User: A lysine directly after a proline marks a mostly helical site on an AraC family transcriptional regulator from Geomicrobium sp. JCM 19055. What does a nanobody need to bind there?

Target: MSLSMNATYLSTLFKKEVGITLSSYVQNQKIFEACALMTQTDLTITEIYYRLGFYDQSYFSKVFKKVVGTSPKQYKRTIQSHAASPLLKIENTHT

Starting nanobody: EVQLLESGGGLVQPGGSLRLSCAASGRGASRYEMGWFRQAPGKGREFVATIDPSGISTYYGDSVKGRFTISRDNSKNTAYLQMNSLRAEDTAVYYCAADKPDDFFGTDEDDYEYWGQGTQVTVSS

Here is the predicted structure of the unmutated complex.
């Protein structure tokens, strides 16, 4: 039994049941983890995307913007602006 | 409060070279990341290259790697884009941009706060 035939079948089944490809699903999860790391740690964006298995800043930025709607740099800037406010921890600011 | 003025555009033959300059003025201009974008007719702005405030770290768009070199001279508050091996598809208005630096280079037009007026580069035989 060919491993490639089983992988093709499982990928097709995943897309049918989940509504997006397995590869897209994994990619989306990596981007959500990137957002969490930006919020919860002092890691640089470069450290974050390397940990998540990206190797190219331009590709990471493109995927990130597709999933999140803003660039990684803008997203981090927004989080840090909220966190720097004396009232940010108890209020949802308008950014 | 930062103002940017591009120069050095013009008409050049395929395979030729041009050097663009971006003079920055305003308080603290030497502390900004400076980059270049380009816009061909009917298209959005495409990232070209960027350089950190120290002038040491650079980042290039895939379409220009190996052909273009970004540099800066902080004594003159000026960034340069040396464009070699020019092709017809490099024809565009080239814009200088500036923003506060981060560990992550700005590669999206929304990452940059300040913009120049643009300089036309035309590559044609």
């Amino acid at each position: 039994m060919s491993l490639s035939m089983n992988a093709t079948y499982l990928s097709t089944l995943f897309k049918k049941e989940v509504g997006i490809t397995l590869s897209s699903y994994v990619q989306n999860q990596k981007i959500f983890e990137a957002c969490a790391l930006m919020t919860q740690t002092d890691l640089t964006i470069t450290e974050i995307y390397y940990r998540l298995g990206f190797y190219d800043q331009s590709y990471f930025s493109k995927v990130f913007k597709k999933v999140v709607g803003t660039s990684p740099k803008q997203y981090k800037r927004t989080i840090q602006s909220h966190a720097a406010s004396p009232l940010l921890k108890i209020e949802n600011t308008h950014t | 409060e930062v103002q940017l003025l591009e120069s050095g555009g013009g008409l050049v033959q395929p395979g030729g070279s041009l050097r663009l300059s971006c003079a920055a003025s305003g308080r603290g201009a030497s502390r900004y990341e400076m980059g270049w974008f380009r816009q061909a007719p009917g298209k959005g702005r495409e990232f070209v290259a960027t350089i950190d405030p120290s002038g040491i770290s650079t980042y290039y768009g895939d379409s220009v790697k190996g052909r273009f070199t970004i540099s800066r001279d902080n004594s003159k508050n000026t960034a340069y884009l040396q464009m070699n091996s020019l092709r017809a598809e490099d024809t565009a208005v080239y814009y200088c941009a500036a923003d506060k630096p981060d560990d992550f280079f700005g590669t999206d037009e929304d990452d940059y706060e300040y913009w120049g007026q643009g300089t036309q580069v035309t590559v044609s035989s």

Advisor: That lysine is target K73, with both chains numbered sequentially, not by an antibody scheme. All structures and effects of sequence changes here are computed, not measured. The starting nanobody, our current lead, has no reliably predicted placement.

User: Is the Y32->L/D103->K/F105->Y variant worse at binding than the current lead?

Advisor: Yes, it is predicted to be worse. With or without these CDR1 and CDR3 changes, the placement is uncertain, so contacts offer no explanation.

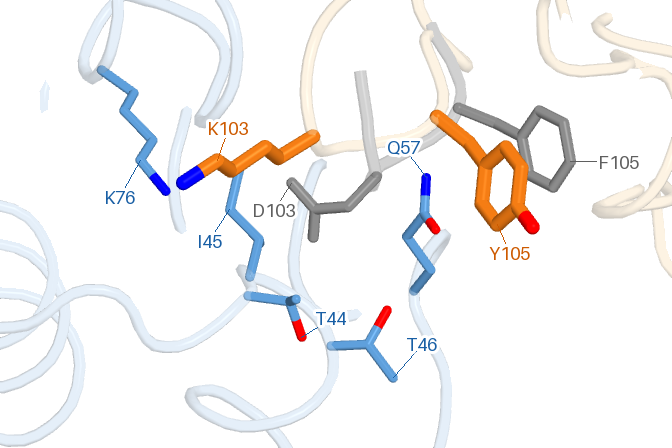
D103->K/F105->Y, with old side chains gray, new ones orange, and target T44, I45, T46, Q57 and K76 blue. Throughout, dashed lines are the polar contacts of just the one model drawn; some don't hold up in repeat predictions, and the text doesn't count them.

User: Does K100->W/D103->K/F104->P make a better or worse binder?

Advisor: A worse one, by prediction. Proline restricts the CDR3 backbone, but without a dependable structure no single change can be blamed.

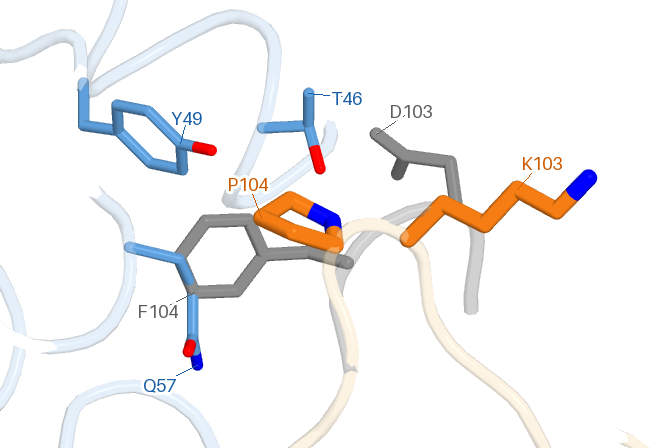
F104->P/D103->K near target T46, Y49 and Q57, with the old binder overlaid on the new pose.

User: Would D99->R/D102->L/D111->Y be worth keeping?

Advisor: No, predicted binding declines. Removing three CDR3 acids may suit this basic site poorly, though the binder's position remains unresolved.

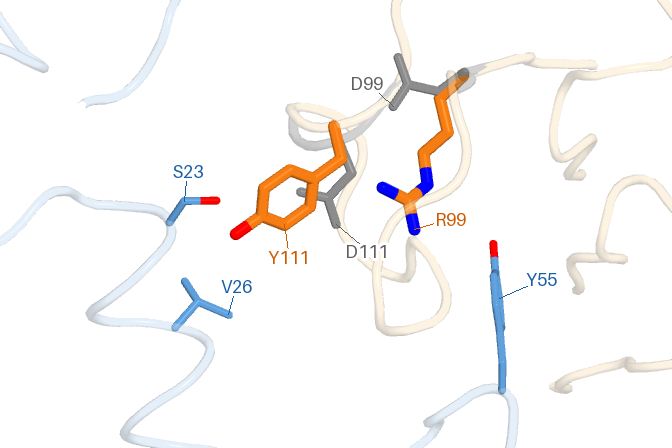
D111->Y/D99->R near target S23, V26 and Y55, with the old binder overlaid on the new pose.

User: What happens to binding with D102->E/D103->S/D111->E?

Advisor: It is expected to stay about level. Two CDR3 acids lengthen and one becomes serine, still without a clear placement. The starting design remains the current lead.

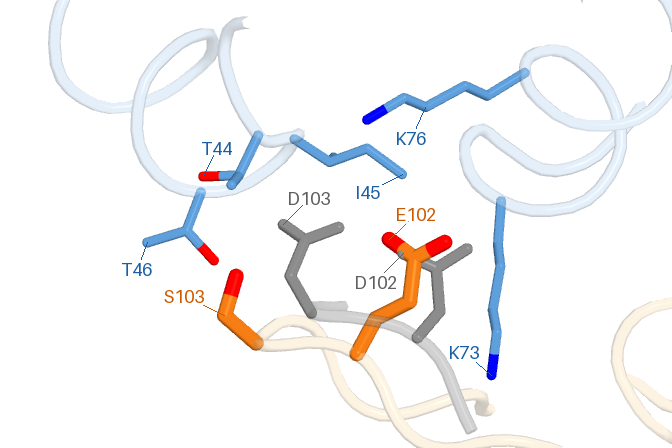
D103->S/D102->E beside target T44, T46, K73 and K76.

User: How does T107->I/D110->E fare against the current lead?

Advisor: It fares better in the prediction, and both changes carry forward. CDR3 now has a defined position. Binder I107 rests against target Q57, S58 and S61, while binder E110 lies along target T70, S71 and Q74, hydrogen-bonding to the S71 backbone. More nonpolar surface and a longer acid plausibly help, though this variant cannot separate them.

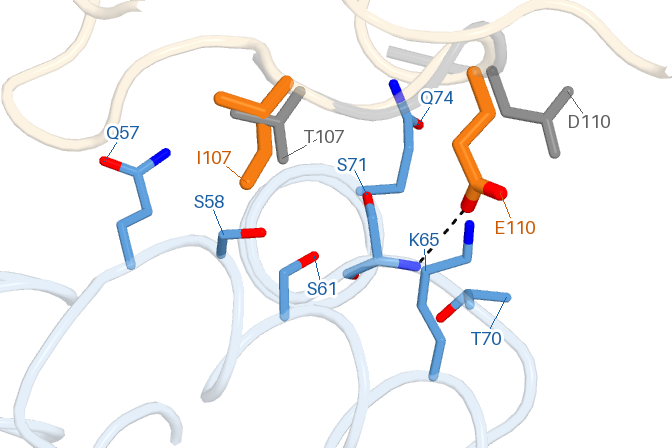
T107->I/D110->E with target Q57, S58, S61, T70, S71 and Q74.

User: Is D103->S/F104->Y/E110->D worse than the current lead?

Advisor: Yes, predicted binding is worse. Serine loses binder D103's hydrogen bonds to target T44 and T46, while tyrosine keeps most of phenylalanine's packing. The shorter binder D110 trades its hold around target S71 for a salt bridge with target K65, so reach may matter.

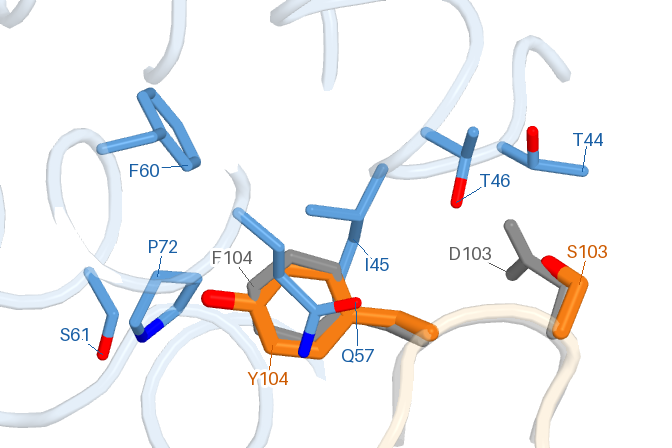
F104->Y/D103->S among target T44, I45, T46, Q57, F60 and P72.

User: Is the binder better or worse with D102->S/D103->N?

Advisor: Worse, as modelled. In the current lead, binder D102 grazes target K73 and binder D103 hydrogen-bonds to target T44 and T46. With both neutralized, the placement becomes uncertain, perhaps because the loop loses too much negative charge.

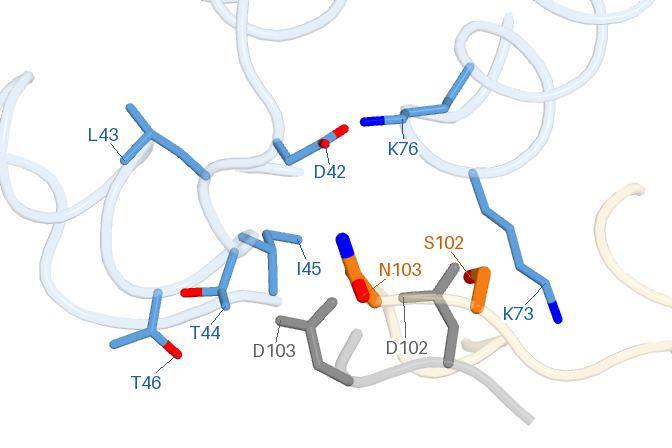
D103->N/D102->S near target T44, T46, K73 and K76.

User: Is D103->L/I107->S worth adopting?

Advisor: No, predicted binding falls sharply, and no reliable arrangement remains. Leucine's side chain cannot hydrogen-bond to target T44 and T46, and serine offers less surface to target Q57, S58 and S61. Either loss could matter.

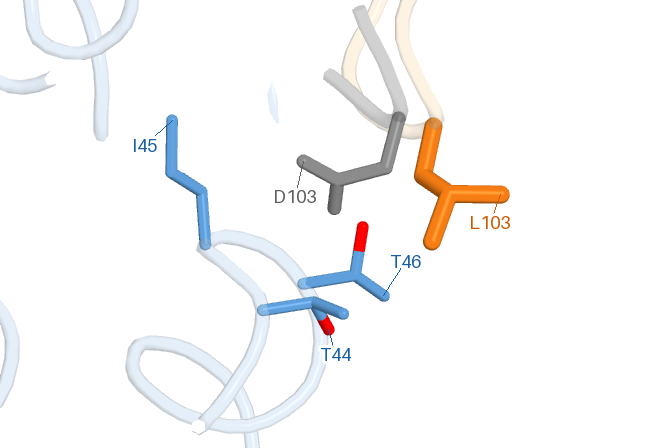
D103->L beside target T44, I45 and T46.

User: What does D99->S/F104->Y/D111->T do to binding?

Advisor: Binding is expected to deteriorate. In the current lead, binder D99 forms salt bridges with target K73 and R77, and binder D111 hydrogen-bonds to target S71. The variant has no settled position, possibly for want of those acids.

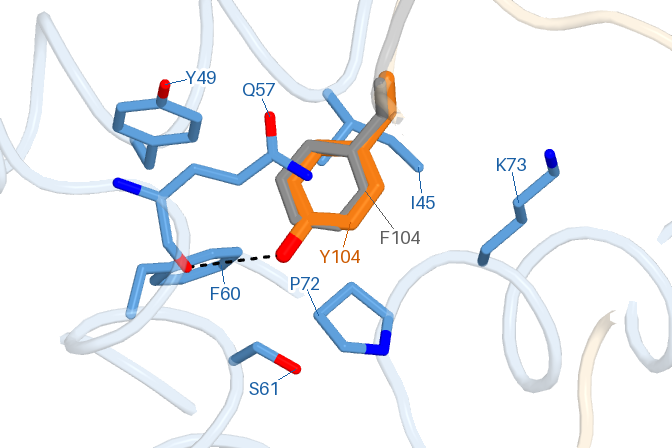
F104->Y among target I45, Y49, Q57, F60, P72 and K73.

User: How does D108->Y/E110->Y compare with the current lead?

Advisor: It is predicted to fare worse. Both CDR3 tyrosines touch target K65 and S71, but binder D108's salt bridge to target K65 and hydrogen bond to target S61 disappear. Aromatic packing seems a poor substitute for these acids.

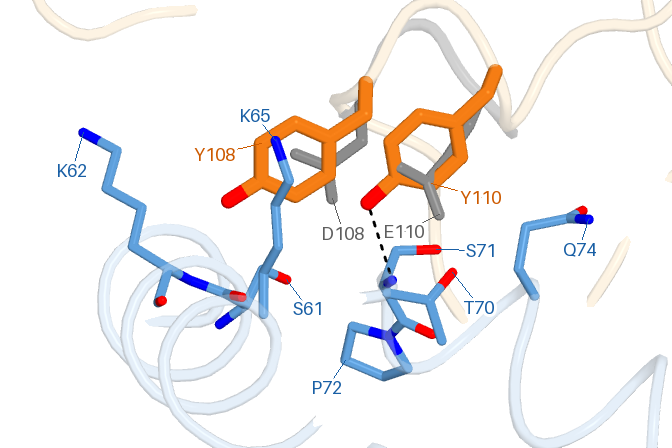
E110->Y/D108->Y with target S61, K65, S71 and Q74.

User: Is A29->V/D103->N/F104->D worse than the current lead?

Advisor: No, it is predicted to be better, and all three carry forward. Binder F104 lay against target I45, Y49, Q57, F60, P72 and K73. Aspartate covers less, but hydrogen-bonds to the target I45 backbone and forms a salt bridge with target K76. Binder D102 also gains salt bridges to target K73 and R77.

Binder N103 only brushes target T44, giving up the earlier hydrogen bonds, and V29 in CDR1 makes no steady contact. The new charge pairing may outweigh the losses, but no change is isolated.

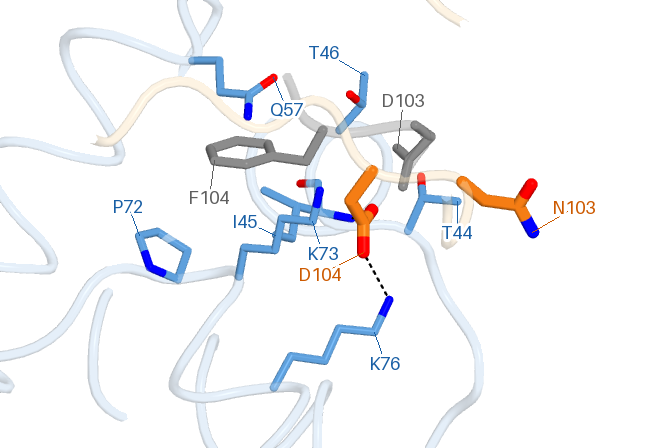
F104->D/D103->N near target T44, I45, T46, K73 and K76.

User: Does D104->Y/E110->D give a better or worse binder?

Advisor: A far worse one, by prediction. Tyrosine restores aromatic packing but loses the bond to the target I45 backbone and the bridge to target K76. Binder D110 loses the bond to the target S71 backbone and merely skims target Q74 and R77. Weakening two polar anchors together may explain the large drop.

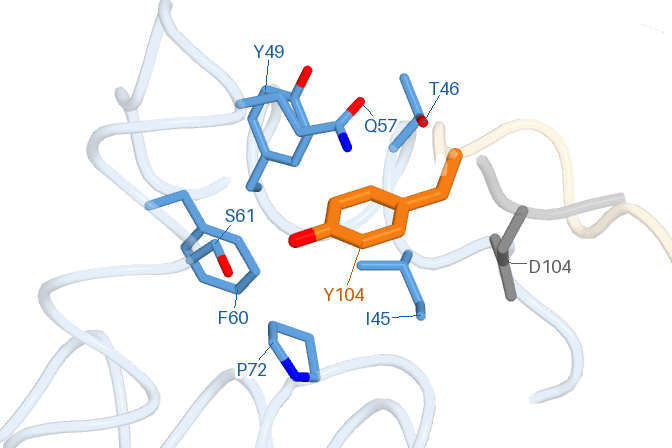
D104->Y among target I45, Y49, Q57 and P72.

User: Would K100->E/D102->S be worth keeping?

Advisor: Yes, predicted binding improves, making this the current lead. Binder K100 grazed target R77, whereas glutamate has no steady contact. Serine gives up the bridges to target K73 and R77, while binder D104 gains packing against target K73. These contacts hardly explain the gain; replacing a positive charge near a basic patch might.

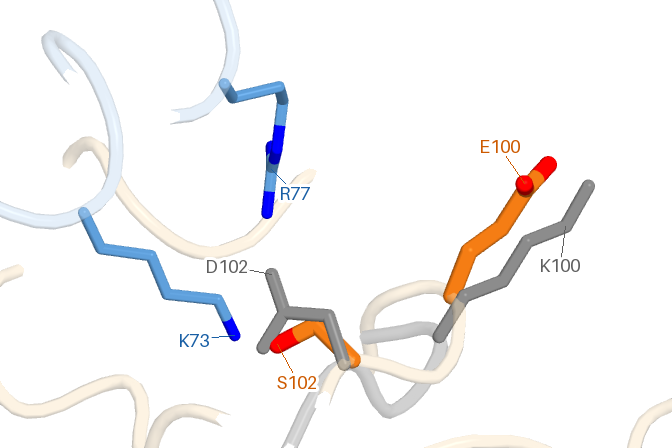
D102->S/K100->E beside target K73 and R77.

User: What happens when the binder carries Y59->Q/I107->T?

Advisor: Predicted binding weakens. Y59 in CDR2 packs against target Q57 and hydrogen-bonds to both it and target S58; glutamine bonds only to Q57. Binder T107 gains a hydrogen bond to target S61 as binder D108 loses its own. The larger, less polar pair may fit this helix better.

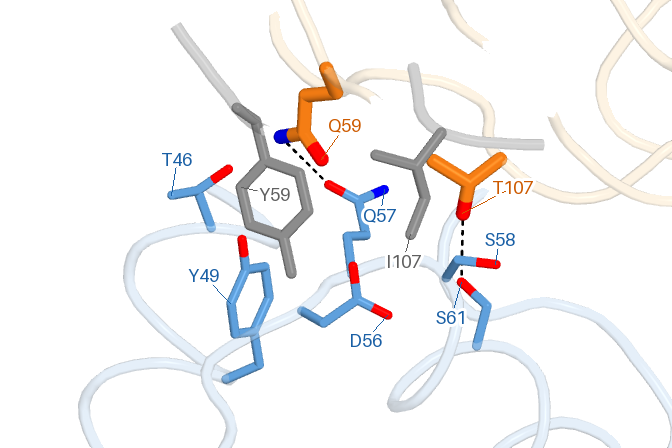
I107->T/Y59->Q with target D56, Q57, S58 and S61.

User: How does S102->D/N103->Y/D104->T fare?

Advisor: Far worse in the prediction, with no trustworthy placement. Binder S102 and N103 touch the target only lightly, so losing binder D104's bonds to target I45 and K76 is a plausible cause, though tyrosine's bulk could contribute.

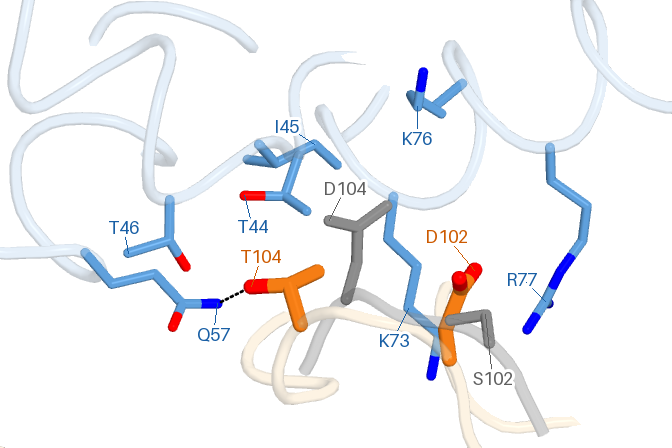
D104->T/S102->D near target I45, K73, K76 and R77.

User: Is D108->S/E110->D worse than the current lead?

Advisor: Yes, computed binding is worse. Serine loses the links to target S61 and K65. Binder D110 picks up target K65 but loses the target S71 backbone bond, apparently leaving one acid to do the work of two.

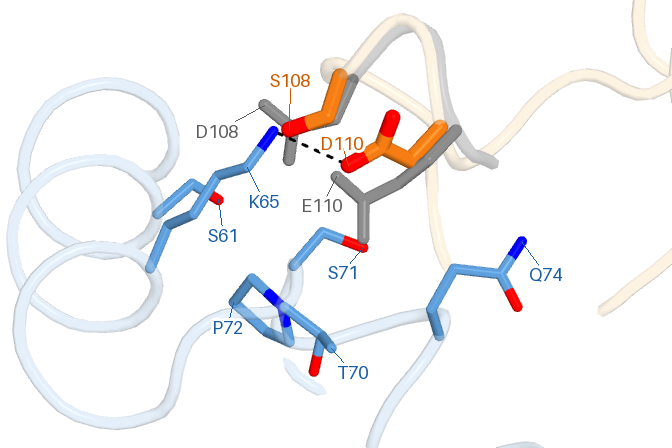
E110->D/D108->S with target S61, K65, T70, S71 and Q74.

User: Which design is best overall?

Advisor: The one carrying A29->V/K100->E/D102->S/D103->N/F104->D/T107->I/D110->E. It is predicted to bind far better than the start, with a confidently modelled interface.

Final nanobody: EVQLLESGGGLVQPGGSLRLSCAASGRGVSRYEMGWFRQAPGKGREFVATIDPSGISTYYGDSVKGRFTISRDNSKNTAYLQMNSLRAEDTAVYYCAADEPSNDFGIDEEDYEYWGQGTQVTVSS

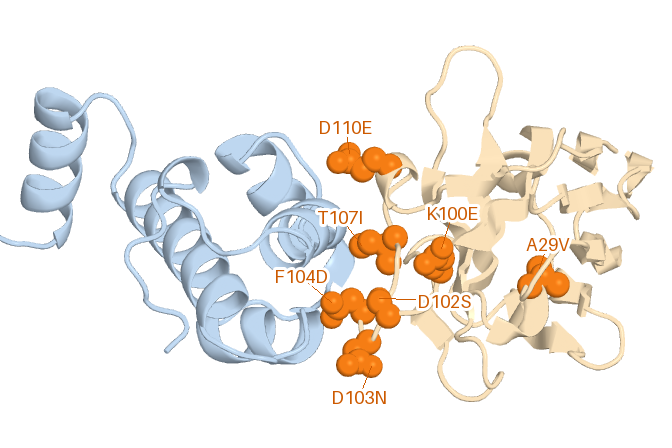
The whole final complex, with the target pale blue, the binder pale orange and side chains that differ from the start as orange spheres.

User: What does this target want from a binder?

Advisor: The predictions favor well-placed acids, mostly in CDR3. Binder E33 and D99 pair with target K73, and D99 also with target R77. Binder D104 meets target K76 and the I45 backbone, binder D108 meets target K65 and S61, and binder E110 and D111 hydrogen-bond to target S71. Alongside them, bulky side chains such as binder Y59 and I107 cover the target helix around Q57.

They disfavor shortening binder E110, putting small polar residues at binder position 107, and replacing the anchoring acids with neutral or basic residues, although the acids at binder positions 102 and 103 can go when others arrive nearby. Because every variant combines changes, these preferences for single positions remain inferences.